Designing a minibinder for an amino acid kinase domain

How can a helical binder satisfy a site where glycine-rich loops, charged side chains and nonpolar patches lie close together? Polar groups that give up water need new partners, while nonpolar surfaces need a close fit. That is the problem posed by this target, an aspartate/glutamate/uridylate kinase domain-containing protein from Pseudomonadota. Every structure and effect on binding here is a computational prediction, not a measurement.

Target sequence: MWVVKLGGSLWRAPELRRWLEILAAARRLRVVIVPGGGPFADAVRDAQPTLGFSDRAAHRMALLAMEQYGTALADLEPRLTPARSLADLRGRPNPTVWMPLPLAENADVAESWDVTSDSLAVWLAGALGATCAVLVKSAPLPDAVASVTQLVTEGIVDPALPDRMARYGGAVWCVSRDEHRRFAKALDQGNPCGTHLALPADQQDADQQDADG

Starting minibinder, 93 residues: SDDDDDEEDKKIGKKLMKKVKDKEDKKILKKLFKFKKKLKGLDLMIFRAGIKFLAKGGKKVVKQYLMMAKKKKGPKAQFEVLRSQFMLHMMEE

Structure prediction before any mutation:
């Protein structure tokens, strides 16, 4: 089983349809898709200064935005099956698209306001016992290995991700959106590709001892 | 290094100050950047990612931050506005 997060910024990308086709064709392993918030999460951030709703409401609305984007993805690719619970994510027709409510609010992760769709994907990978989590990004990525704390500082991944990775214990990969052909081969073979994310303790050869300063 | 990161923070601070004309808004940004000295670990990483988000987002994003930050008392609460706005931005991704 792989948990694959489709970044919300893919909504404008020409590669989105290719990613949906590749994930929908998965036959040899279970794929669970975590949608980003897409344009719907931007609408929450855009509305908050005017409407004045709380950060708690904004966070819940951002989870609803992930469901809105996931609903759109499942309409564009009808082979994707919406699922909410861990039981449904394991048992419904492959591949599934996660509808994060209410599961994301009731998990231990939901008590942190620092948690976004990247950290939710890694948390879900742990809860499902997935072999790996794959984060599909629009940004260009470093080569074979990257420091997760450096990616947080650069705004590429969310700040809760290092802690979620440490708790998960499985491999976390980033794949650039334009590497969909390489990913299709990796998915068919069951061998992840792209940039492997490293925790600070795994970075000694990368000479990143003070990089987070 | 820490010195390079601190220097980049100063460059971003100057860039943000140029985007803002209102005197009280500039005071909020100055207080926010002064508050950095109290931040460690994850909070410091959030601050650095958050100010990069503000700088990339243009005048609209800076105004949205300031509209919310003006309603808060003190630089700690104004940092929490930066955190929440950045975290919402990360949910787009």
């Amino acid at each position: 089983m792989w948990v694959v997060k489709l970044g919300g910024s893919l909504w404008r990308a020409p590669e989105l349809r290719r990613w949906l086709e590749i994930l929908a064709a998965a036959r040899r392993l279970r794929v669970v898709i975590v949608p980003g918030g897409g344009p719907f999460a931007d609408a929450v951030r855009d509305a908050q200064p005017t409407l004045g709703f709380s950060d708690r409401a904004a966070h819940r609305m951002a989870l609803l935005a992930m469901e809105q984007y996931g609903t759109a993805l499942a309409d564009l690719e009808p082979r994707l099956t919406p699922a909410r619970s861990l039981a449904d994510l394991r048992g419904r027709p492959n591949p599934t698209v996660w509808m994060p409510l209410p599961l994301a609010e009731n998990a231990d992760v939901a008590e942190s306001w620092d948690v976004t769709s990247d950290s939710l994907a890694v948390w879900l990978a742990g809860a499902l016992g997935a072999t790996c989590a794959v984060l599909v990004k629009s940004a260009p990525l470093p080569d074979a290995v990257a420091s997760v704390t450096q990616l947080v500082t650069e705004g590429i991944v969310d700040p809760a991700l290092p802690d979620r990775m440490a708790r998960y214990g499985g491999a976390v990969w980033c794949v650039s959106r334009d590497e969909h052909r390489r990913f299709a081969k990796a998915l068919d073979q069951g061998n992840p590709c792209g940039t492997h994310l490293a925790l600070p303790a795994d970075q000694q050869d990368a000479d990143q001892q003070d990089a987070d300063g | 290094s820490d010195d390079d990161d601190d220097e980049e923070d100063k460059k971003i601070g100057k860039k943000l100050m140029k985007k803002v004309k209102d005197k009280e808004d500039k005071k909020i940004l100055k207080k926010l950047f002064k508050f950095k000295k109290k931040l460690k670990g994850l909070d410091l990483m959030i601050f650095r990612a958050g100010i990069k988000f503000l700088a990339k987002g243009g005048k609209k994003v800076v105004k949205q931050y300031l509209m919310m930050a003006k309603k808060k008392k003190g630089p700690k609460a104004q940092f929490e506005v930066l955190r929440s706005q950045f975290m919402l931005h990360m949910m787009e991704e």

Each design is made from and compared with the working design, the best so far. Edited residues belong to the binder, and the partners they touch belong to the target.

Binder Met90, on helix 5, rests against target Thr116, Gly155, Val157 and Asp158, while Asp9 and Ala55 make no steady contact. Gain, loss or no change from Asp9Ala/Ala55Lys/Met90Lys?

Result: A large predicted loss, with no reliable placement of the binder. Lysine may fit the methionine's niche poorly, though the other edits could contribute.

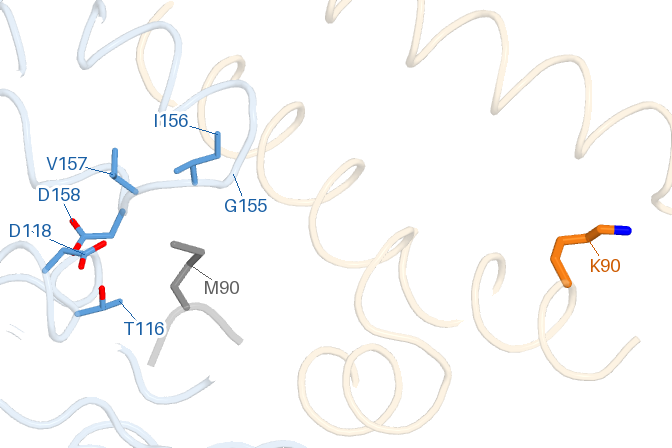
Met90Lys overlaid on the earlier pose, with the old side chain gray, the new one orange, and target residues including Thr116 and Asp158 blue. The close-ups each come from a single predicted structure, whose polar contacts are dashed; the discussion ignores those that don't recur across predictions.

Arg48 grazes target Thr153, Arg83 pairs with Asp114, and Leu88 nestles against Val44, Arg45 and Ala58. Does Arg48Ala/Arg83Glu/Leu88Gln send predicted binding up, down or flat?

Result: Far down, and the pose is uncertain. Reversing a salt-bridge charge and making a nonpolar contact polar could both hurt.

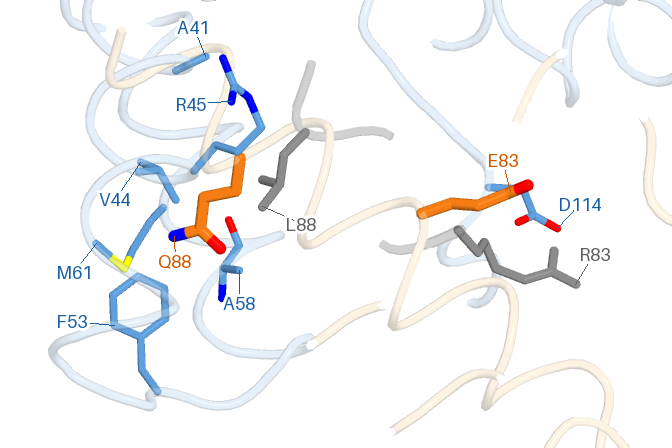
Leu88Gln and Arg83Glu overlaid on the earlier pose, near target Val44, Ala58 and Asp114.

Ile46 touches target Pro159, Arg48 grazes Thr153, and Met87 covers Asp114, Thr116 and Pro159. Is Ile46Arg/Arg48Leu/Met87Tyr predicted to bind worse than the working design?

Result: Yes, far worse. No convincing complex forms, perhaps because arginine and tyrosine crowd the surface around Pro159.

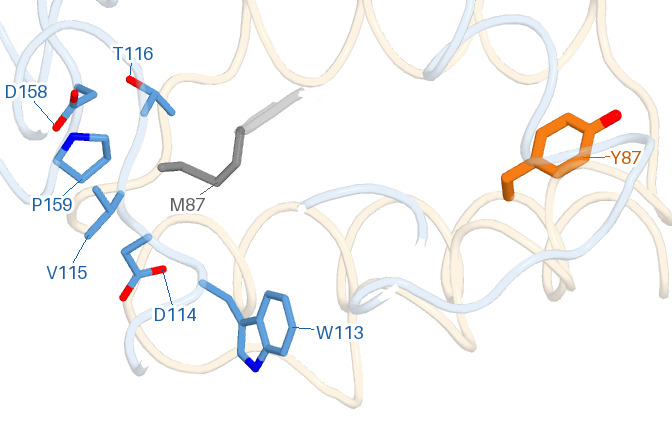
Met87Tyr overlaid on the earlier pose, beside target Asp114, Thr116 and Pro159.

Ile46 meets target Pro159, and His89 brushes Arg45. Glu92 pairs with Arg45 but lies near Asp42, and the terminal Glu93 holds Lys5 and Gly8 through its backbone. Were the binder to carry Ile46Thr/His89Trp/Glu92Ile/Glu93Asp, how would it fare?

Result: Likely better, and this becomes the working design. Thr46 keeps Pro159, Trp89 lies against Arg45, and Ile92 fits against Gly38, Ala41 and Asp42. Asp93 hydrogen-bonds to Gly8 and Ser9 and pairs with Lys137. Less repulsion and a better anchored tail plausibly help, though no edit is isolated.

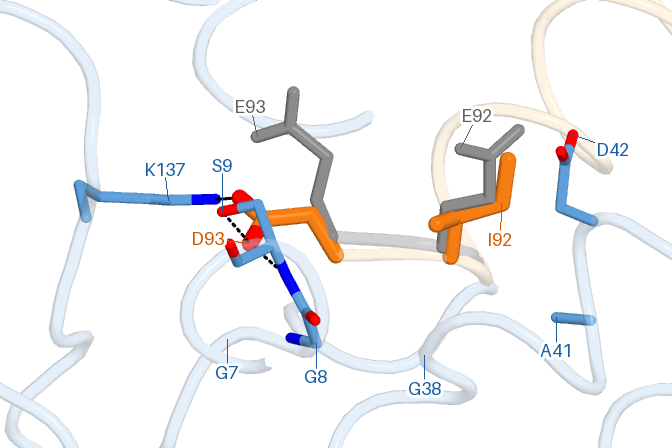
Glu92Ile and Glu93Asp among target Gly8, Ser9, Asp42 and Lys137.

Lys52 hydrogen-bonds to the backbone of target Thr153, Phe86 covers Gly155 and Pro159, and Trp89 meets Arg45. Gain, loss or no change from Lys52Tyr/Phe86Val/Trp89Phe?

Result: A predicted loss. Tyr52 trades the hydrogen bond for contact with Glu154, Val86 reaches only Pro159, and Phe89 keeps Arg45. The missing bond and thinner packing may be responsible.

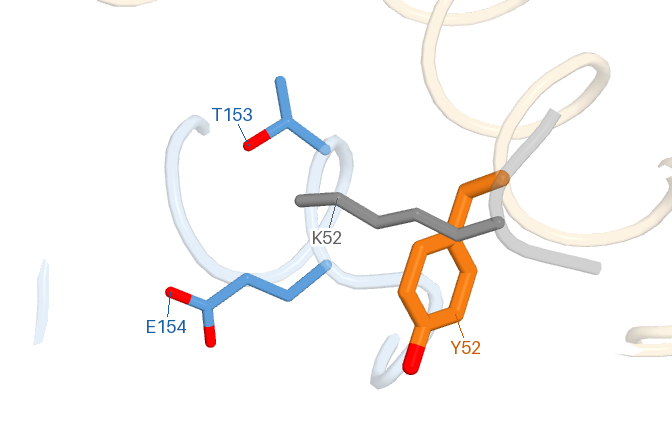
Lys52Tyr beside target Thr153 and Glu154.

On helix 4, Lys60 and Gln64 both engage target Asp46. Met91 sits against Ala62 and Met66, and Ile92 against Gly38, Ala41 and Asp42. Is predicted binding up, down or flat with Lys60His/Gln64Arg/Met91His/Ile92Met?

Result: Sharply down, without a dependable pose. Histidine may be too polar for the niche at 91 and too weakly charged to replace Lys60.

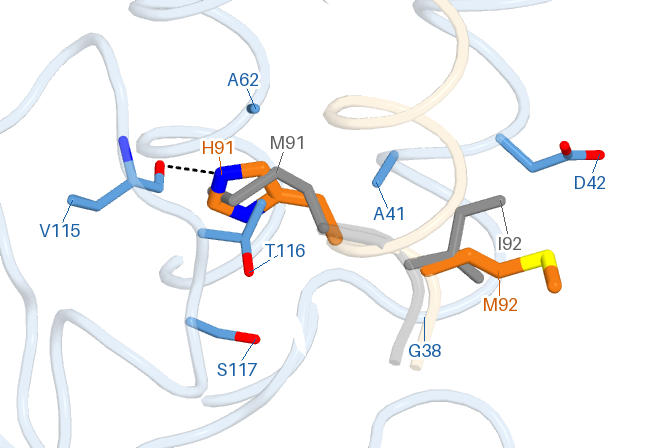
Met91His and Ile92Met near target Asp42, Ala62 and Thr116.

Along helix 3, Met45 touches target Thr149, Ala49 skims Val152 and Thr153, and Lys52 bonds to Thr153. Ile92's backbone holds Gly8, Gly37 and Gly38. Is Met45Asn/Ala49Gly/Lys52Phe/Ile92Val expected to bind worse?

Result: Yes, much worse. Asn45 shifts to Val152, Phe52 swaps its hydrogen bond for contact with Glu154, and Val92 releases Gly37. Glycine may also loosen helix 3.

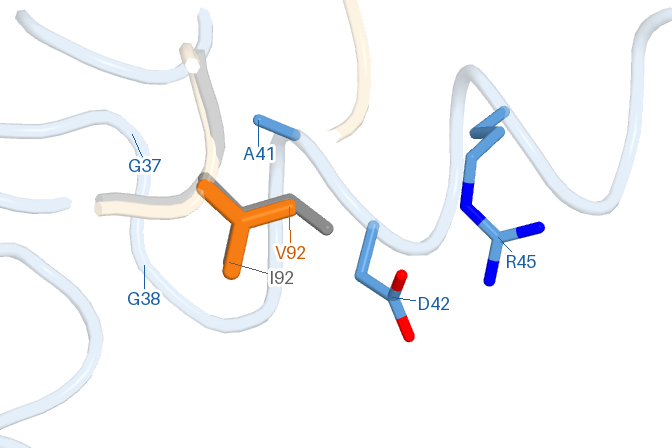
Ile92Val beside target Gly37, Gly38, Ala41 and Asp42.

Leu42 and Met87 touch target Pro159, Lys60 pairs with Asp46, and Asp93 holds Gly8, Ser9 and Lys137. How would a binder carrying Leu42Glu/Lys60Asp/Met87Leu/Asp93Glu fare?

Result: Likely far worse. Leu87 keeps the methionine's partners, but Glu42 approaches Asp114, and Asp60 and Glu93 lack the earlier salt bridges. Poorer charge matching is a reasonable explanation.

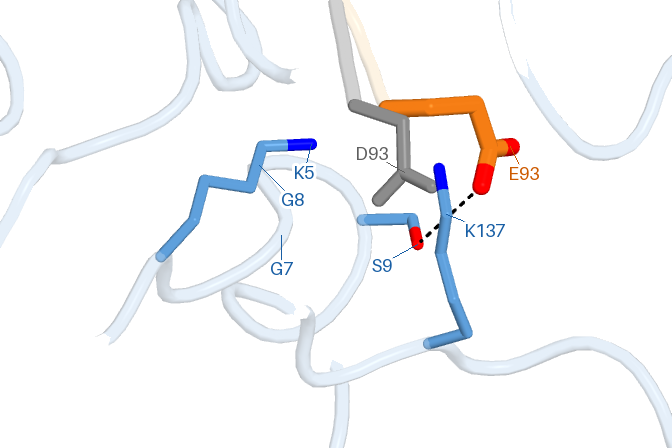
Asp93Glu among target Lys5, Gly8, Ser9 and Lys137.

Phe86 and Met87 share target Pro159, while Ile92 lies against Gly38, Ala41 and Asp42. Gain, loss or no change from Phe86Tyr/Met87Ser/Ile92Met?

Result: A computed loss. Tyr86 loses Gly155, Met92 loses Gly37 and Ala41, and Ser87 leaves the methionine's partners to bond with the Trp113 backbone. Serine is probably too small to fill the vacancy.

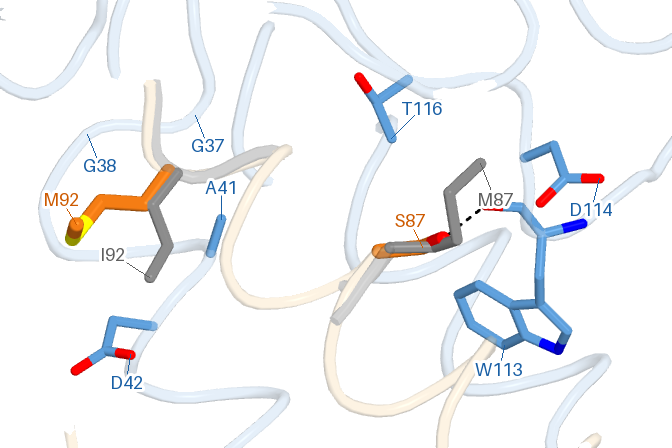
Ile92Met and Met87Ser near target Gly38, Asp42, Trp113 and Asp114.

Lys60 pairs with target Asp46, Phe86 and Met87 cover Pro159, and Leu88 meets Val44 and Arg45. Does Lys60Arg/Phe86Tyr/Met87Gln/Leu88Ile move predicted binding up, down or flat?

Result: Far down, leaving the binder's position unresolved. Added polarity at 86 and 87 and altered branching at 88 may spoil the fit of helix 5.

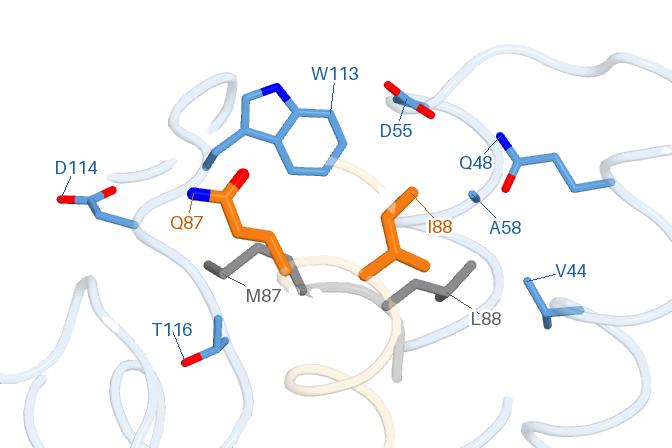
Met87Gln and Leu88Ile near target Val44, Ala58, Asp114 and Thr116.

Val61 and Lys71 only brush target Arg45 and Pro49, respectively, while Leu88 presses on Val44 and Arg45. Is Val61Trp/Lys71Val/Leu88Gln predicted to bind worse?

Result: Yes, by a wide margin. Trp61 reaches Arg45, Val71 makes no steady contact, and Gln88 leaves Val44 for Trp113 and Gln48. Binder Gln85 loses its own bond to Gln48. Both designs with Gln88 fare badly, suggesting this position prefers a nonpolar side chain.

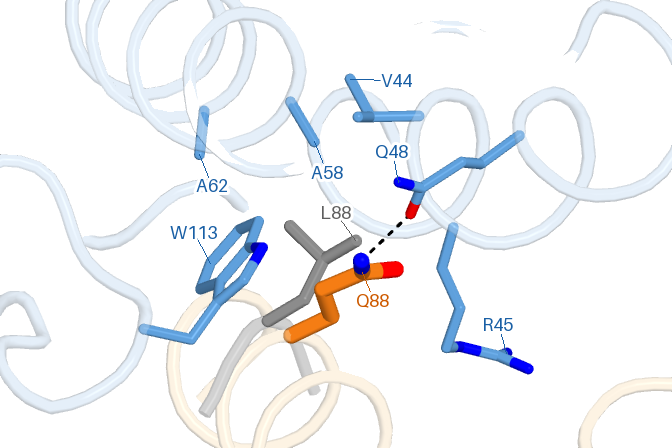
Leu88Gln among target Val44, Arg45, Gln48 and Trp113.

Ala49 skims target Thr153, Arg83 grazes Asp114, Met87 spans Asp114, Thr116 and Pro159, and Leu88 meets Val44 and Arg45. Were the binder to carry Ala49Val/Arg83Lys/Met87Ile/Leu88Met, how would it fare?

Result: Likely worse. Val49 settles on Thr153 and Met88 adds Ala58 and Ala62, but Ile87 retains only Asp114. Lost packing around Pro159 may outweigh the additions.

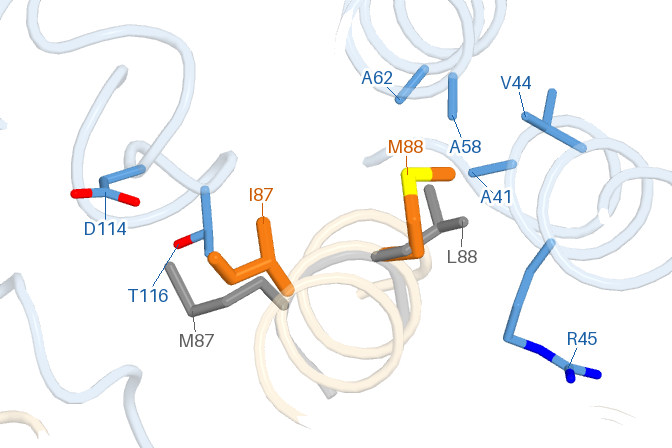
Leu88Met and Met87Ile near target Val44, Ala62, Asp114 and Thr116.

Met45, Thr46 and Lys52 contact target Thr149, Pro159 and Thr153, respectively, and Asp93 pairs with Lys137. Gain, loss or no change from Met45Leu/Thr46Phe/Lys52Gln/Asp93Ser?

Result: A large predicted loss, with no trustworthy pose. Serine lacks the side-chain charge that engages Lys137, and phenylalanine may be too bulky at 46.

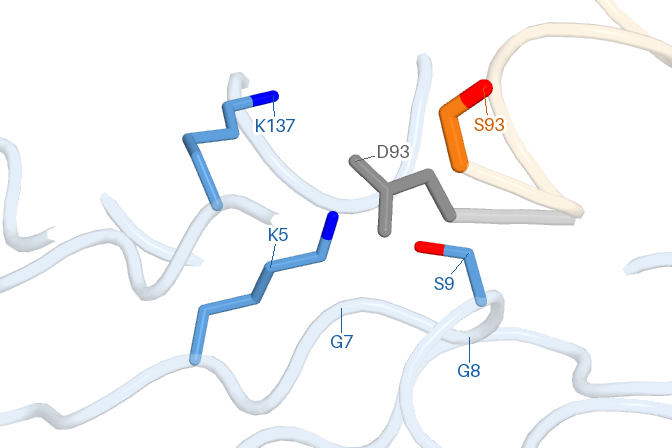
Asp93Ser beside target Lys5, Gly8, Ser9 and Lys137.

Phe86 covers target Gly155 and Pro159, Trp89 leans on Arg45, and Asp93 grips Gly8, Ser9 and Lys137. Is predicted binding up, down or flat with Phe86Tyr/Trp89His/Asp93Glu?

Result: Down. Tyr86 keeps only Pro159, His89 hardly reaches Arg45, and Glu93 bonds through its backbone alone. The shorter aspartate seems to position its charge better.

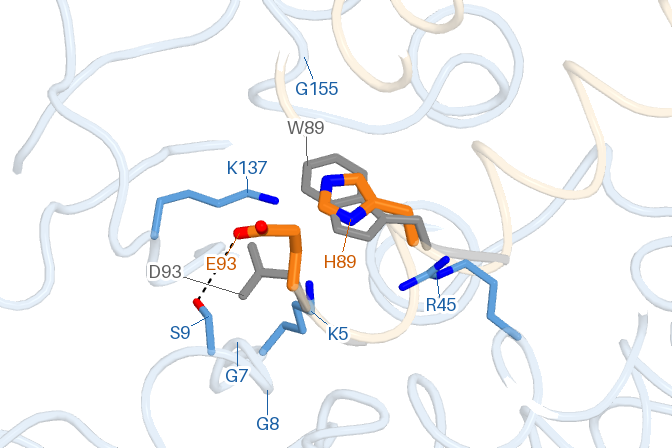
Asp93Glu and Trp89His near target Gly8, Ser9, Arg45 and Lys137.

Lys71 brushes target Pro49, Met90 lies against Thr116 and the loop around Val157, and Ile92 touches Asp42. Is Lys71Arg/Met90Arg/Ile92Lys expected to bind worse?

Result: No, it is predicted to bind better and becomes the working design. Arg71 hydrogen-bonds to the Pro49 backbone, and Lys92 forms a salt bridge with Asp42. Arg90 pairs with Asp118 and bonds to the Ile156 backbone, despite the nearby positive charges of Lys5 and Lys137. Arginine may reach partners that the earlier Lys90 could not, but the credit cannot be divided among these edits.

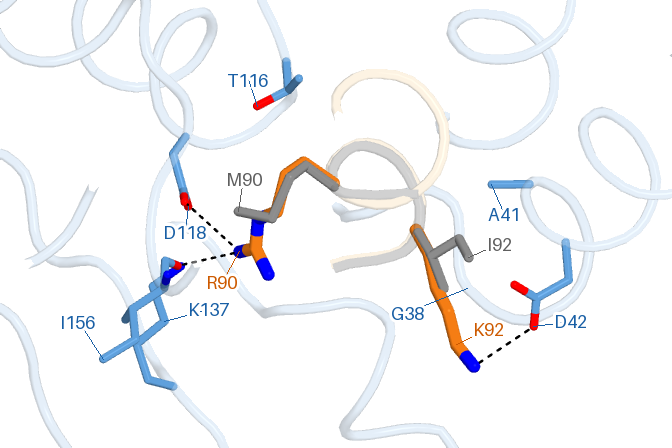
Ile92Lys and Met90Arg near target Asp42, Asp118 and Ile156.

Thr46 touches target Pro159, Gln64 bonds to Asp46, Trp89 rests on Arg45, and Lys92 pairs with Asp42. How would a binder carrying Thr46Ile/Gln64Asp/Trp89His/Lys92Glu fare?

Result: Likely worse. Ile46 adds Asp114 and Glu92 pairs with Arg45, but His89 makes little contact. Asp64 now faces Asp46 and Glu92 faces Asp42, so repulsion probably contributes.

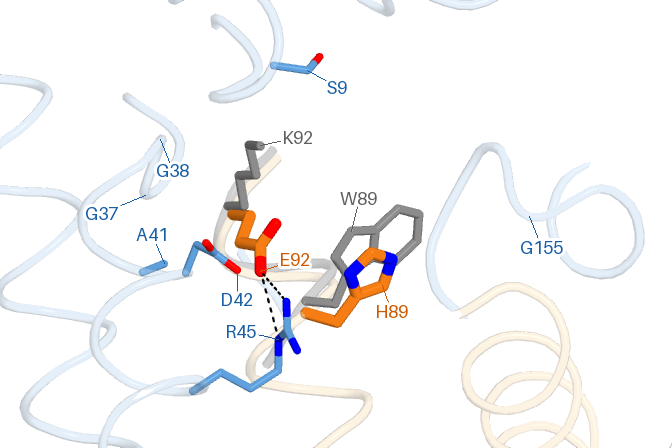
Lys92Glu and Trp89His beside target Asp42 and Arg45.

The best design overall carries Ile46Thr/Lys71Arg/His89Trp/Met90Arg/Glu92Lys/Glu93Asp. It is predicted to bind better than the start, with a confidently modelled interface.

Final sequence: SDDDDDEEDKKIGKKLMKKVKDKEDKKILKKLFKFKKKLKGLDLMTFRAGIKFLAKGGKKVVKQYLMMAKRKKGPKAQFEVLRSQFMLWRMKD

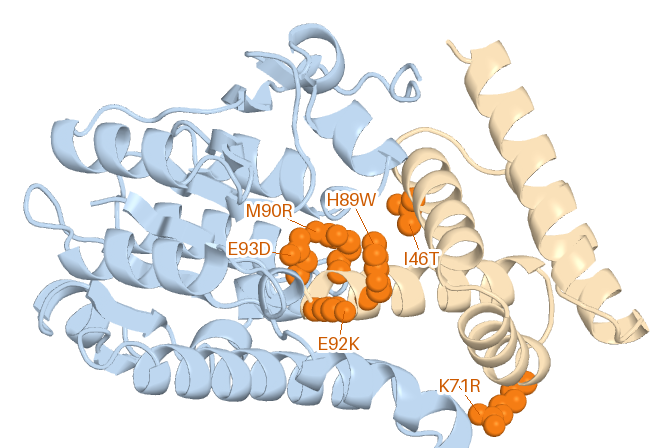
The final complex, with the target pale blue, the binder pale orange, and side chains that differ from the start as orange spheres.

What does this target want from a binder? The predictions favor an interface carried by helix 5 and its tail, with the backbone of binder residues 91 to 93 bonded to the target's glycine loops. They favor matched charges there: arginine at 90 for target Asp118, lysine at 92 for Asp42, and a short aspartate at 93 for Lys137. Binder Phe86, Met87, Leu88, Trp89 and Met91 supply nonpolar packing, supported by polar contacts from Lys52, Lys60, Gln64 and Arg71.

The predictions disfavor acids facing target Asp42, Asp46 or Asp114, polar replacements at binder positions 87, 88 and 91, and very bulky residues at 46. Because every design combines several edits, each preference remains an inference.